# Exploring an antibody interface with a bacterial Hsp90 activator homolog

The target is a bacterial Activator of Hsp90 ATPase homolog 1-like protein.

Target sequence: MNQQNYHCSIAADVTPHEAFEAVNHVNEWWAKKIEGSAEKLNDVFTVRFGDTWVAFKIAEFIPDKKVVWQVTDCYLPWLNDKTEWNGTSVAFEISALGDETQVTLTHIGLVPGVECYGMCEAGWNHHFRESFFKLLTEHVGAPE

Starting antibody Fv: VH: QVQLQQSGPELVRPGASVKMSCKASGYSSTILEMHWVKQRPGQALEWIGMINGFQDYTTLNQKFRGKATLNVDKSSNTAYMQLSSLTSEDSAVYYCARKRRKKFYWGQGTTLTVSS VL: DIQMTQSPASLSASVGETVTITCRASENINKYLTWYQQKQGKSPQLLVYNANNLAEGVPSRFSGSGSGTQFSLKINSLQPEDFGGYFCQHYFRFPLTFGGGTKLEVK

Backbone model:
């Protein structure tokens, strides 16, 4: 079955730079427990939620335009395939929408046919569509 | 140069509902973030809520939950606010205000009079 | 909710004088503060955004200053058209809130 990667777009009255900086402050919108650094190309960092963790390498880092996180390893204990995210990538693309800024998250490899899709879609909708949006518009996100 | 044109004055009876509109036009008129504000004579302005038309996100001041409903029609570039269960306390001028480049652009206001 | 305390509520002054209106926020709002002029029966008119940026077309005799919790609007050398209402508004987070207003009247 040929299926589209998960993606979600938000838009806010912020500059591209403000949006870019917010993406990289992962502990302010996604996960309170971050190990490592998410500040430049080739940085590695790990997000943690109880027994769940995901390790990333920043594979693309274009200031004010794009950040790509490559999943290098993970442990997803609620899945039968506990490493299902390995080799997938999370891309953030920042673009103009008139005088405002659009940010699009694409999870390359997260398609409807994989085990976690429903749960992971709900997770991104909460963490990106809601929490990241709150960080941009109210200066305080809701990381977990 | 953003221009916001609000619907005309309304005279309604207590218990009714009213729907007022705010049409955005001019340079960069696409509605992303539209705010609604209430002003009674001699009172500070009160923020009613905001709607983001891009992702259909709405947030209301708790004081107006159950009173106000916000909507956007992207095809006509028009924001709407419905007020329900009207009382004399709802008599006010209502403004829409668009936030853009961190500046607020205001409509001319819609006067609502709730009278028996 | 963030409360905006504006003072004075009423101010009398003569043409040519300099006046200052203040707003205090109950929490740090950085520079996310806007000043408006409002003539009776009219919609608010933007004067200053982001605490100290003058809006296009606003005379240079107006200036905004402050950050954090303390903010001021200064009007140098008052002109006849400057008499009317003034208020502040923060846009740091929701709900947005407004100062109680200042009525600037000719003495």
């Amino acid at each position: 079955m040929n299926q589209q990667n998960y993606h979600c777009s938000i838009a806010a009255d912020v500059t591209p730079h403000e949006a870019f900086e917010a993406v990289n402050h992962v502990n302010e919108w996604w996960a309170k427990k971050i190990e490592g650094s998410a500040e430049k190309l080739n940085d590695v960092f790990t997000v943690r939620f109880g027994d769940t963790w995901v390790a990333f390498k920043i594979a693309e880092f274009i200031p004010d335009k794009k950040v790509v996180w490559q999943v290098t390893d993970c442990y997803l204990p609620w899945l039968n395939d506990k490493t299902e995210w390995n080799g997938t990538s999370v891309a953030f693309e920042i673009s103009a929408l008139g005088d405002e800024t659009q940010v699009t998250l694409t999870h390359i490899g997260l398609v409807p046919g994989v085990e976690c899709y429903g749960m992971c879609e709900a997770g991104w909708n909460h963490h990106f569509r809601e929490s990241f949006f709150k960080l941009l518009t109210e200066h305080v996100g809701a990381p977990e | 140069q953003v221009q916001l044109q609000q619907s005309g004055p309304e005279l309604v009876r207590p218990g009714a509902s009213v729907k007022m509109s705010c049409k955005a036009s001019g340079y960069s008129s696409t509605i992303l973030e539209m705010h609604w504000v209430k002003q009674r004579p001699g009172q500070a302005l009160e923020w009613i809520g905001m709607i983001n038309g891009f992702q259909d996100y709405t947030t209301l001041n708790q004081k107006f939950r159950g009173k106000a409903t916000l909507n956007v029609d992207k095809s006509s570039n028009t924001a709407y606010m419905q007020l329900s269960s009207l009382t004399s306390e709802d008599s006010a001028v209502y403004y829409c205000a668009r936030k853009r480049r961190k500046k607020f652009y205001w409509g001319q206001g819609t006067t609502l009079t709730v009278s028996s | 909710d963030i409360q905006m305390t504006q003072s004075p509520a009423s101010l009398s002054a003569s043409v040519g004088e300099t006046v200052t209106i203040t707003c205090r926020a109950s929490e740090n709002i950085n520079k996310y503060l806007t000043w408006y002029q409002q003539k009776q029966g009219k919609s608010p008119q933007l004067l200053v955004y982001n605490a100290n940026n003058l809006a296009e077309g606003v005379p240079s005799r107006f200036s905004g200053s402050g950050s954090g919790t303390q903010f001021s609007l200064k009007i140098n050398s008052l002109q006849p058209e400057d008499f009317g209402g003034y208020f502040c508004q923060h846009y740091f987070r929701f709900p947005l809130t407004f100062g109680g207003g200042t009525k600037l009247e000719v003495k």

All structures and binding effects described here are computed predictions, and none has been measured.

## What does glycine in place of H:Arg100 do?

It is predicted to weaken binding greatly. (H: and L: mark the antibody's heavy and light chains, target residues have no prefix, and each chain is numbered sequentially.) In CDR-H3, H:Arg100 lies against Asp99 and forms a salt bridge with it. With glycine, the antibody cannot be placed reliably on the target. Beyond losing that contact, glycine may make the loop too flexible. The starting design remains the parent sequence, the one each step builds on and is compared with.

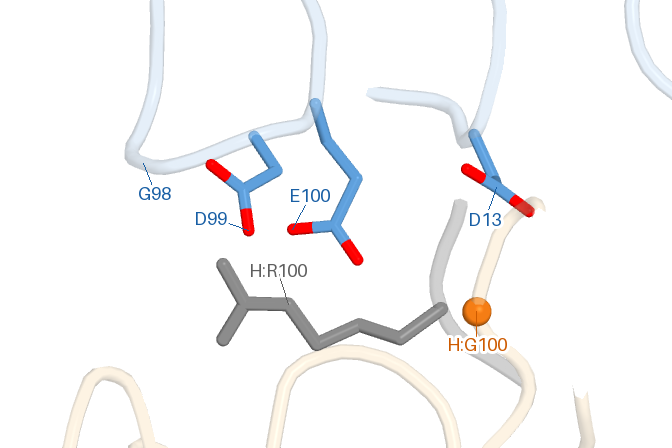
Glycine (orange) in place of H:Arg100 (gray), overlaid on the parent's pose, with target residues Asp13, Gly98, Asp99 and Glu100 in blue. Each close-up shows one of several predicted models, with close polar atoms joined by dashes; the text follows the consensus of the predictions, so the two can differ.

## How does serine in place of H:Leu32 fare?

This replacement ranks worse. The CDR-H1 leucine rests against Ala11, Ala12 and Glu100, whereas serine offers only a hydrogen bond to Glu100. That bond probably cannot repay the loss of nonpolar cover over the alanines, and leucine stays.

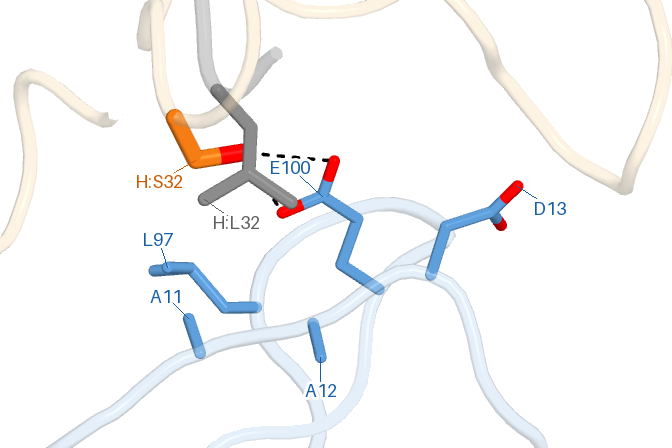
Serine in place of H:Leu32, with Ala11, Ala12, Leu97 and Glu100.

## What about glycine in place of H:Phe54 and phenylalanine in place of H:Arg100?

The calculation strongly disfavors the pair. H:Phe54, in CDR-H2, covers a patch of target strands made of Ser9, Ile10, Ala11, Leu97 and Gln102, while H:Arg100 pairs with Asp99. The variant has no dependable pose. Removing so well-seated a ring is plausibly costly, but either replacement could be responsible, and neither is kept.

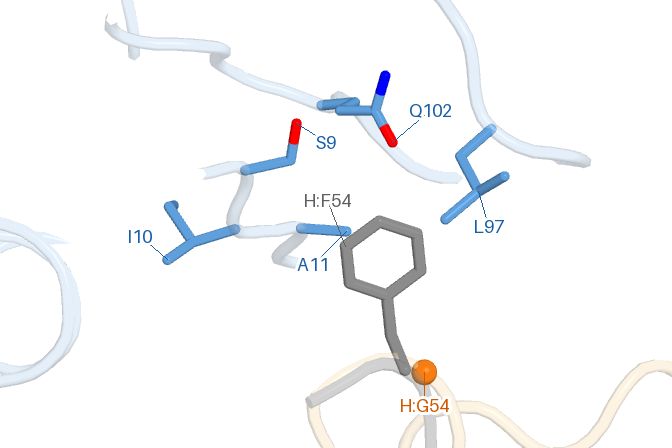
Glycine in place of H:Phe54, with Ser9, Ile10, Ala11, Leu97 and Gln102.

## How do asparagine in place of L:Arg93 and isoleucine in place of L:Phe94 compare?

Together they are inferior by the score. Both CDR-L3 positions still touch Glu138, but the hydrogen bond from the backbone of L:Phe94 to that glutamate disappears. Branched isoleucine may shift the backbone, or the acidic site may miss arginine's positive charge. The parent sequence stands.

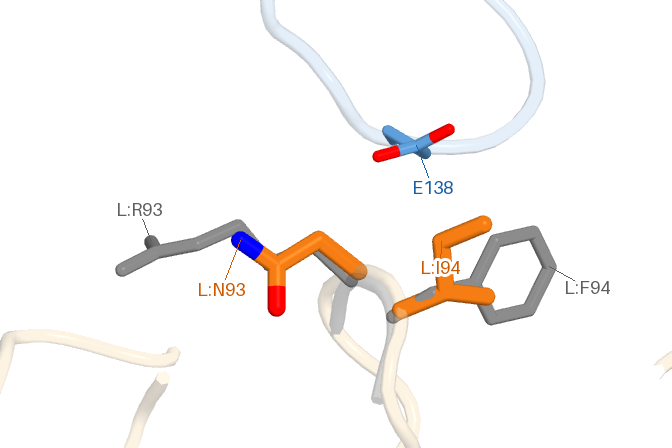
Asparagine in place of L:Arg93 and isoleucine in place of L:Phe94, with Glu138.

## What follows from tyrosine in place of L:Phe92 and alanine in place of L:Leu96?

The pair is predicted to strengthen binding. Like phenylalanine, tyrosine lies against His139 and hydrogen-bonds to it through its backbone. Neither leucine nor alanine at L:96 touches the target consistently. The contacts therefore do not explain the gain, and neither replacement can claim it alone. Both enter the parent sequence.

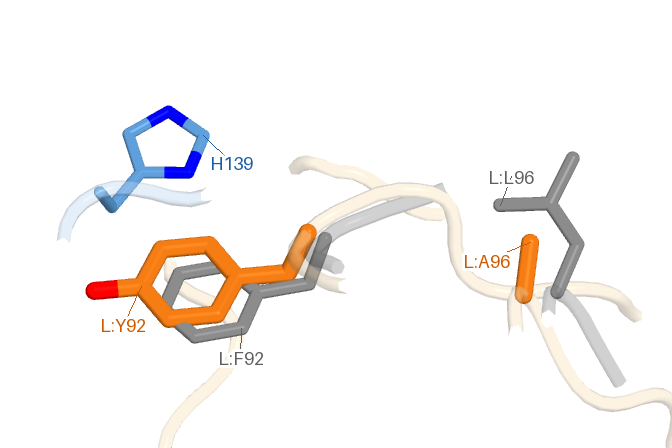
Tyrosine in place of L:Phe92 and alanine in place of L:Leu96, with His139.

## What happens with asparagine in place of H:Glu33 and arginine in place of L:Tyr32?

The combination is predicted to be very harmful. In CDR-L1, arginine keeps tyrosine's packing and hydrogen bond with His139 and adds a salt bridge to Glu18. In CDR-H1, however, H:33 goes from grazing Asp13 to grazing Glu100, and neighboring H:Leu32 loses Ala11 and Ala12. That lost packing may outweigh the new salt bridge. Both replacements are dropped.

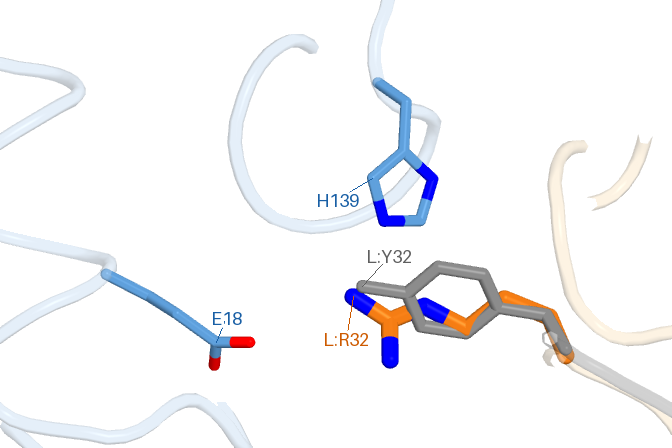
Arginine in place of L:Tyr32, with Glu18 and His139.

## Where does phenylalanine in place of H:Gln55 lead?

The calculation favors it. Glutamine at this CDR-H2 position touches Ile10 and Phe133. Phenylalanine retains both and also leans on Arg129, to which its backbone hydrogen-bonds. Nearby, H:Met50 now reaches Phe133 and H:Tyr57 reaches Glu130. An aromatic ring likely fills this largely nonpolar space between strand and helix better than an amide does. H:Phe55 is carried forward.

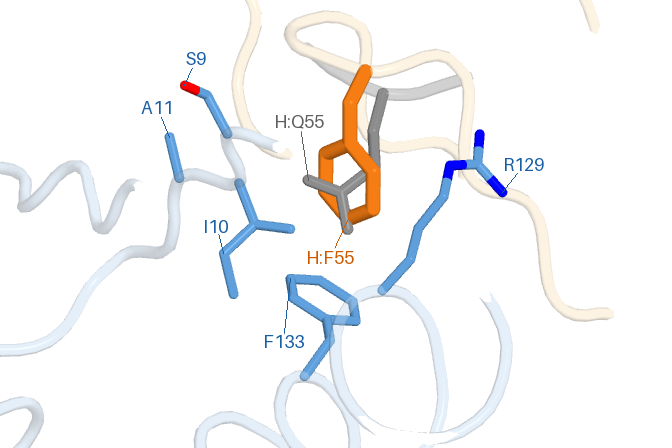
Phenylalanine in place of H:Gln55, with Ser9, Ile10, Ala11, Arg129 and Phe133.

## What is the effect of lysine in place of H:Arg98?

It is predicted to be harmless, with no clear benefit. Both residues are positive, and both only brush Glu100 from the base of CDR-H3, so little changes at the interface. The parent sequence keeps arginine.

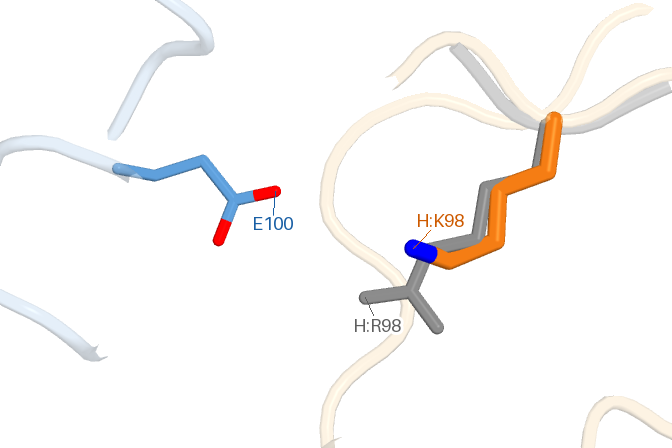
Lysine in place of H:Arg98, with Glu100.

## How does valine in place of H:Tyr57 rank?

It ranks worse. The CDR-H2 tyrosine spans Glu130 and Phe133 on a target helix, while valine touches only Phe133. The shorter side chain seems to lack the reach to cover this surface, so tyrosine remains.

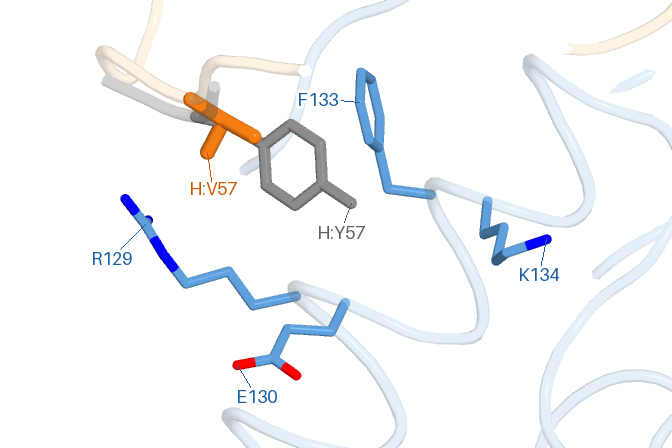
Valine in place of H:Tyr57, with Arg129, Glu130, Phe133 and Lys134.

## What does threonine in place of L:Tyr92 change?

Binding is predicted to weaken. Tyrosine's packing and backbone hydrogen bond with His139 give way to glancing contact with Glu138 and His139. Since phenylalanine makes the same contacts as tyrosine, an aromatic ring probably helps seat the loop against the histidine. Threonine is set aside.

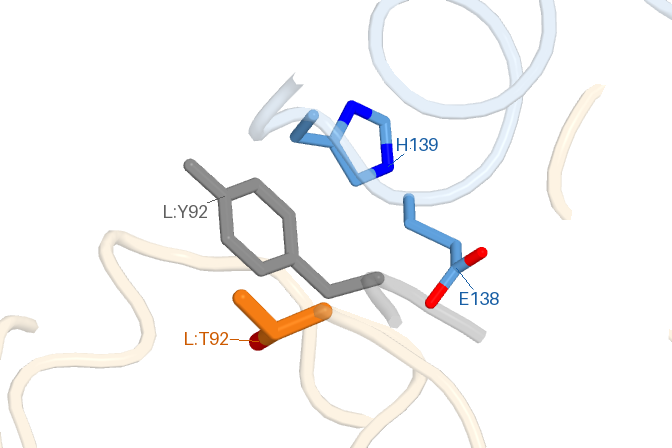
Threonine in place of L:Tyr92, with Glu138 and His139.

## What comes of valine in place of H:Arg100 and aspartate in place of H:Arg101?

This variant is far inferior by the score. Both arginines form salt bridges with Asp99, and H:Arg101 also lies against it while hydrogen-bonding through its backbone to Asp13. Without them, the predicted pose is uncertain. Turning a positive loop tip negative beside an acidic patch probably causes repulsion, although this step cannot separate the replacements. Neither is adopted.

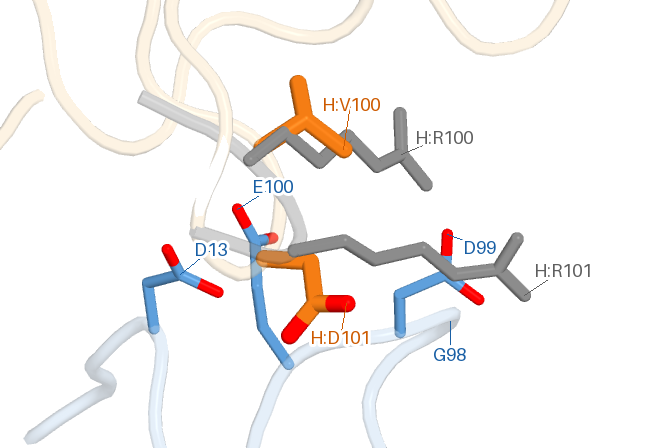
Valine in place of H:Arg100 and aspartate in place of H:Arg101, overlaid on the parent's pose, with Asp13, Gly98, Asp99 and Glu100.

## How do glutamine in place of H:Phe55 and aspartate in place of H:Arg100 fare?

They rank far worse. Glutamine keeps Ile10, Phe133 and the backbone hydrogen bond to Arg129, but loses the packing against that arginine. H:Met50 also leaves Phe133, and H:Tyr57 leaves Glu130. Meanwhile, aspartate trades a salt bridge for a position near the like charges of Asp13, Asp99 and Glu100. Repulsion likely adds to the cost of undoing the earlier aromatic gain, and the parent sequence is unchanged.

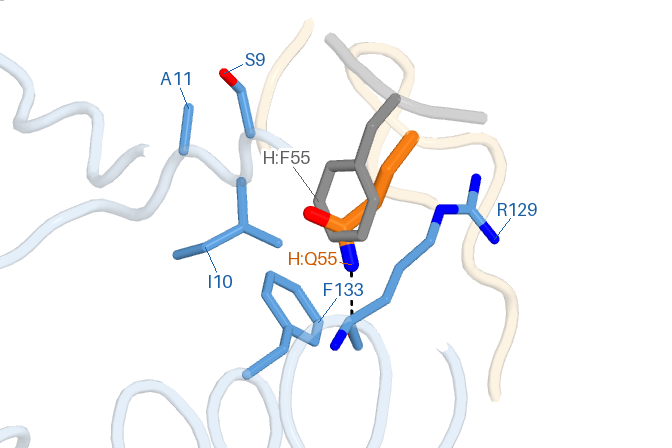
Glutamine in place of H:Phe55, with Ser9, Ile10, Ala11, Arg129 and Phe133.

## What about glutamate in place of H:Phe55?

The calculation disfavors it. Glutamate might seem a natural partner for Arg129, yet it only skims that residue and Ser9, forming no salt bridge. The ring's contacts with Ile10 and Phe133 vanish, as does H:Met50's with Phe133, though H:Arg100 gains packing against Asp99. A charged group appears to suit this nonpolar spot poorly, so phenylalanine stays.

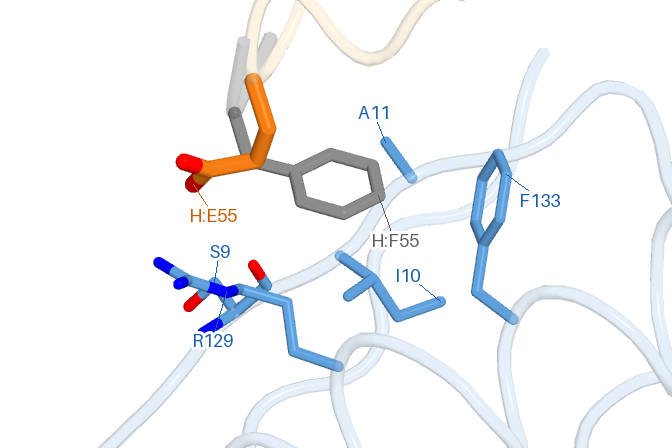
Glutamate in place of H:Phe55, with Ser9, Ile10, Ala11, Arg129 and Phe133.

## What do proline in place of H:Phe55 and aspartate in place of H:Lys99 do?

They are predicted to weaken binding sharply. The parent sequence has a ring against Ile10, Arg129 and Phe133, and a salt bridge from H:Lys99 to Asp13. The variant yields no trustworthy pose. Proline may distort CDR-H2 and aspartate may repel Asp13, but their shares are unknown. Both are discarded.

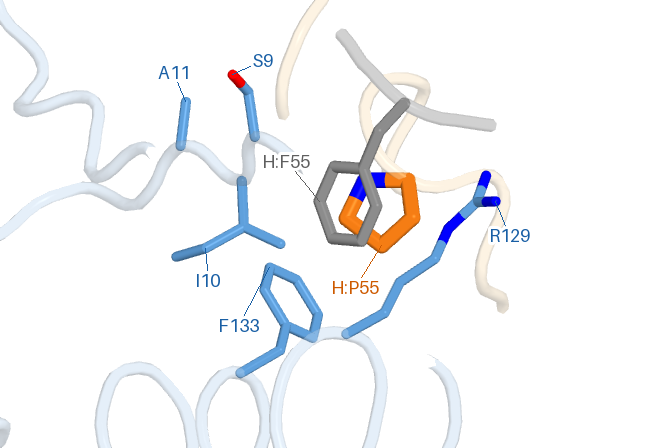
Proline in place of H:Phe55, with Ser9, Ile10, Ala11, Arg129 and Phe133.

## How does arginine in place of L:Phe94 compare?

It ranks about the same. Arginine preserves the packing and backbone hydrogen bond with Glu138, adding a salt bridge to it and a hydrogen bond to Thr137. Elsewhere, H:Asn52 loses contact with Phe133. That loss, or the cost of stripping water from charged groups, may cancel the new bonds. Phenylalanine is retained.

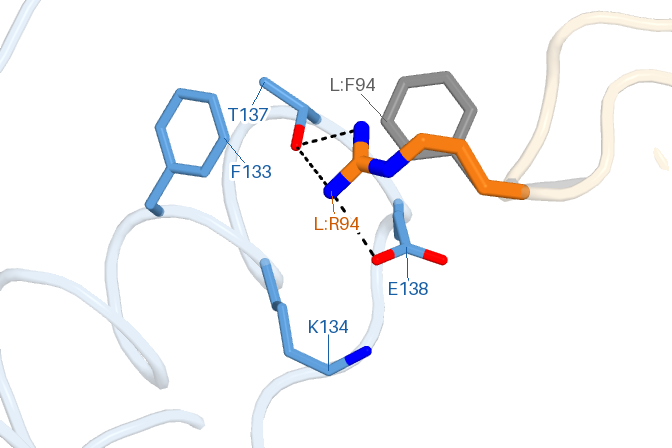
Arginine in place of L:Phe94, with Phe133, Lys134, Thr137 and Glu138.

## What happens with arginine in place of H:Lys99 and valine in place of H:Arg100?

The pair is predicted to be helpful. Arginine keeps lysine's salt bridge to Asp13 and adds packing against it. Valine gives up the salt bridge to Asp99 and only brushes Asp13 and Glu100, but H:Tyr27 gains a hydrogen bond to Asp99. H:Met50 slips off Phe133.

Neither replacement can be credited alone, but arginine at H:100 is evidently dispensable in this setting. That points to aspartate at H:101 as the likelier problem in the earlier valine variant, and to flexibility as a possible problem with glycine. Both new residues join the parent sequence.

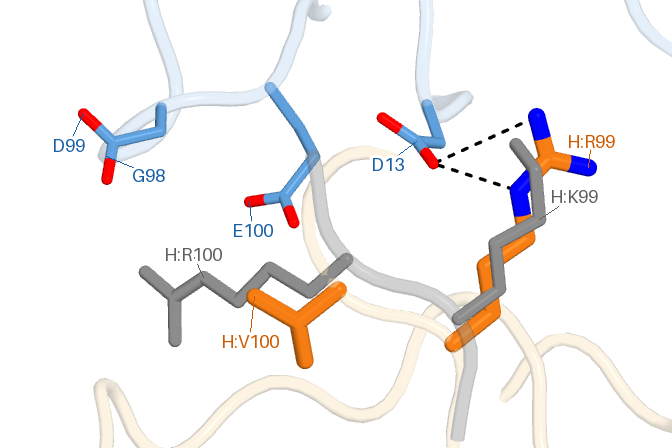
Arginine in place of H:Lys99 and valine in place of H:Arg100, with Asp13, Gly98, Asp99 and Glu100.

## What this target wants from a binder

The best design carries H:Phe55, H:Arg99, H:Val100, L:Tyr92 and L:Ala96. It ranks far better than the start, and its interface is predicted with confidence.

Final sequence: VH: QVQLQQSGPELVRPGASVKMSCKASGYSSTILEMHWVKQRPGQALEWIGMINGFFDYTTLNQKFRGKATLNVDKSSNTAYMQLSSLTSEDSAVYYCARRVRKKFYWGQGTTLTVSS VL: DIQMTQSPASLSASVGETVTITCRASENINKYLTWYQQKQGKSPQLLVYNANNLAEGVPSRFSGSGSGTQFSLKINSLQPEDFGGYFCQHYYRFPATFGGGTKLEVK

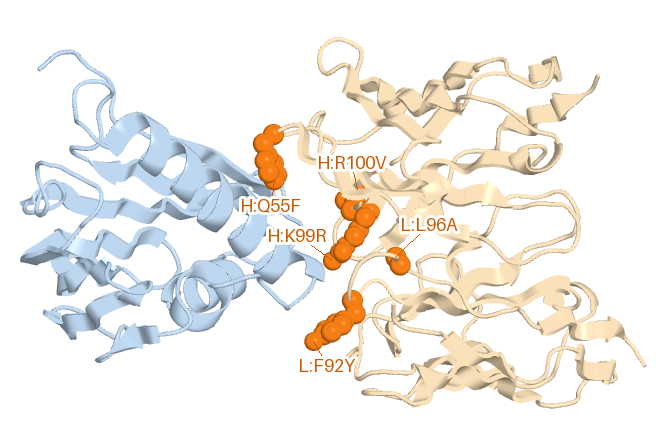
The final complex, with the target in pale blue, the antibody in pale orange and side chains that differ from the start as orange spheres.

The predictions favor large nonpolar side chains over the target's strands and the adjoining helix: leucine at H:32 on Ala11 and Ala12, phenylalanines at H:54 and H:55 around Ile10, and tyrosine at H:57 across Glu130 and Phe133. H:Asn52, never varied, adds a hydrogen bond to the backbone of Ala11.

Facing Asp13 and Asp99, they favor a positive CDR-H3, with arginines at H:99 and H:101, while H:100 can be valine alongside H:Arg99. On the light chain, aromatic rings at L:32 and L:92 hold His139, and either phenylalanine or arginine at L:94 keeps a backbone hydrogen bond to Glu138.

The calculations argue against shrinking the packing residues, putting glutamate at H:55 or glycine at H:100, and placing aspartate in CDR-H3, though that was only tried alongside other replacements. An added salt bridge or hydrogen bond does not guarantee better predicted binding, especially when packing is lost with it.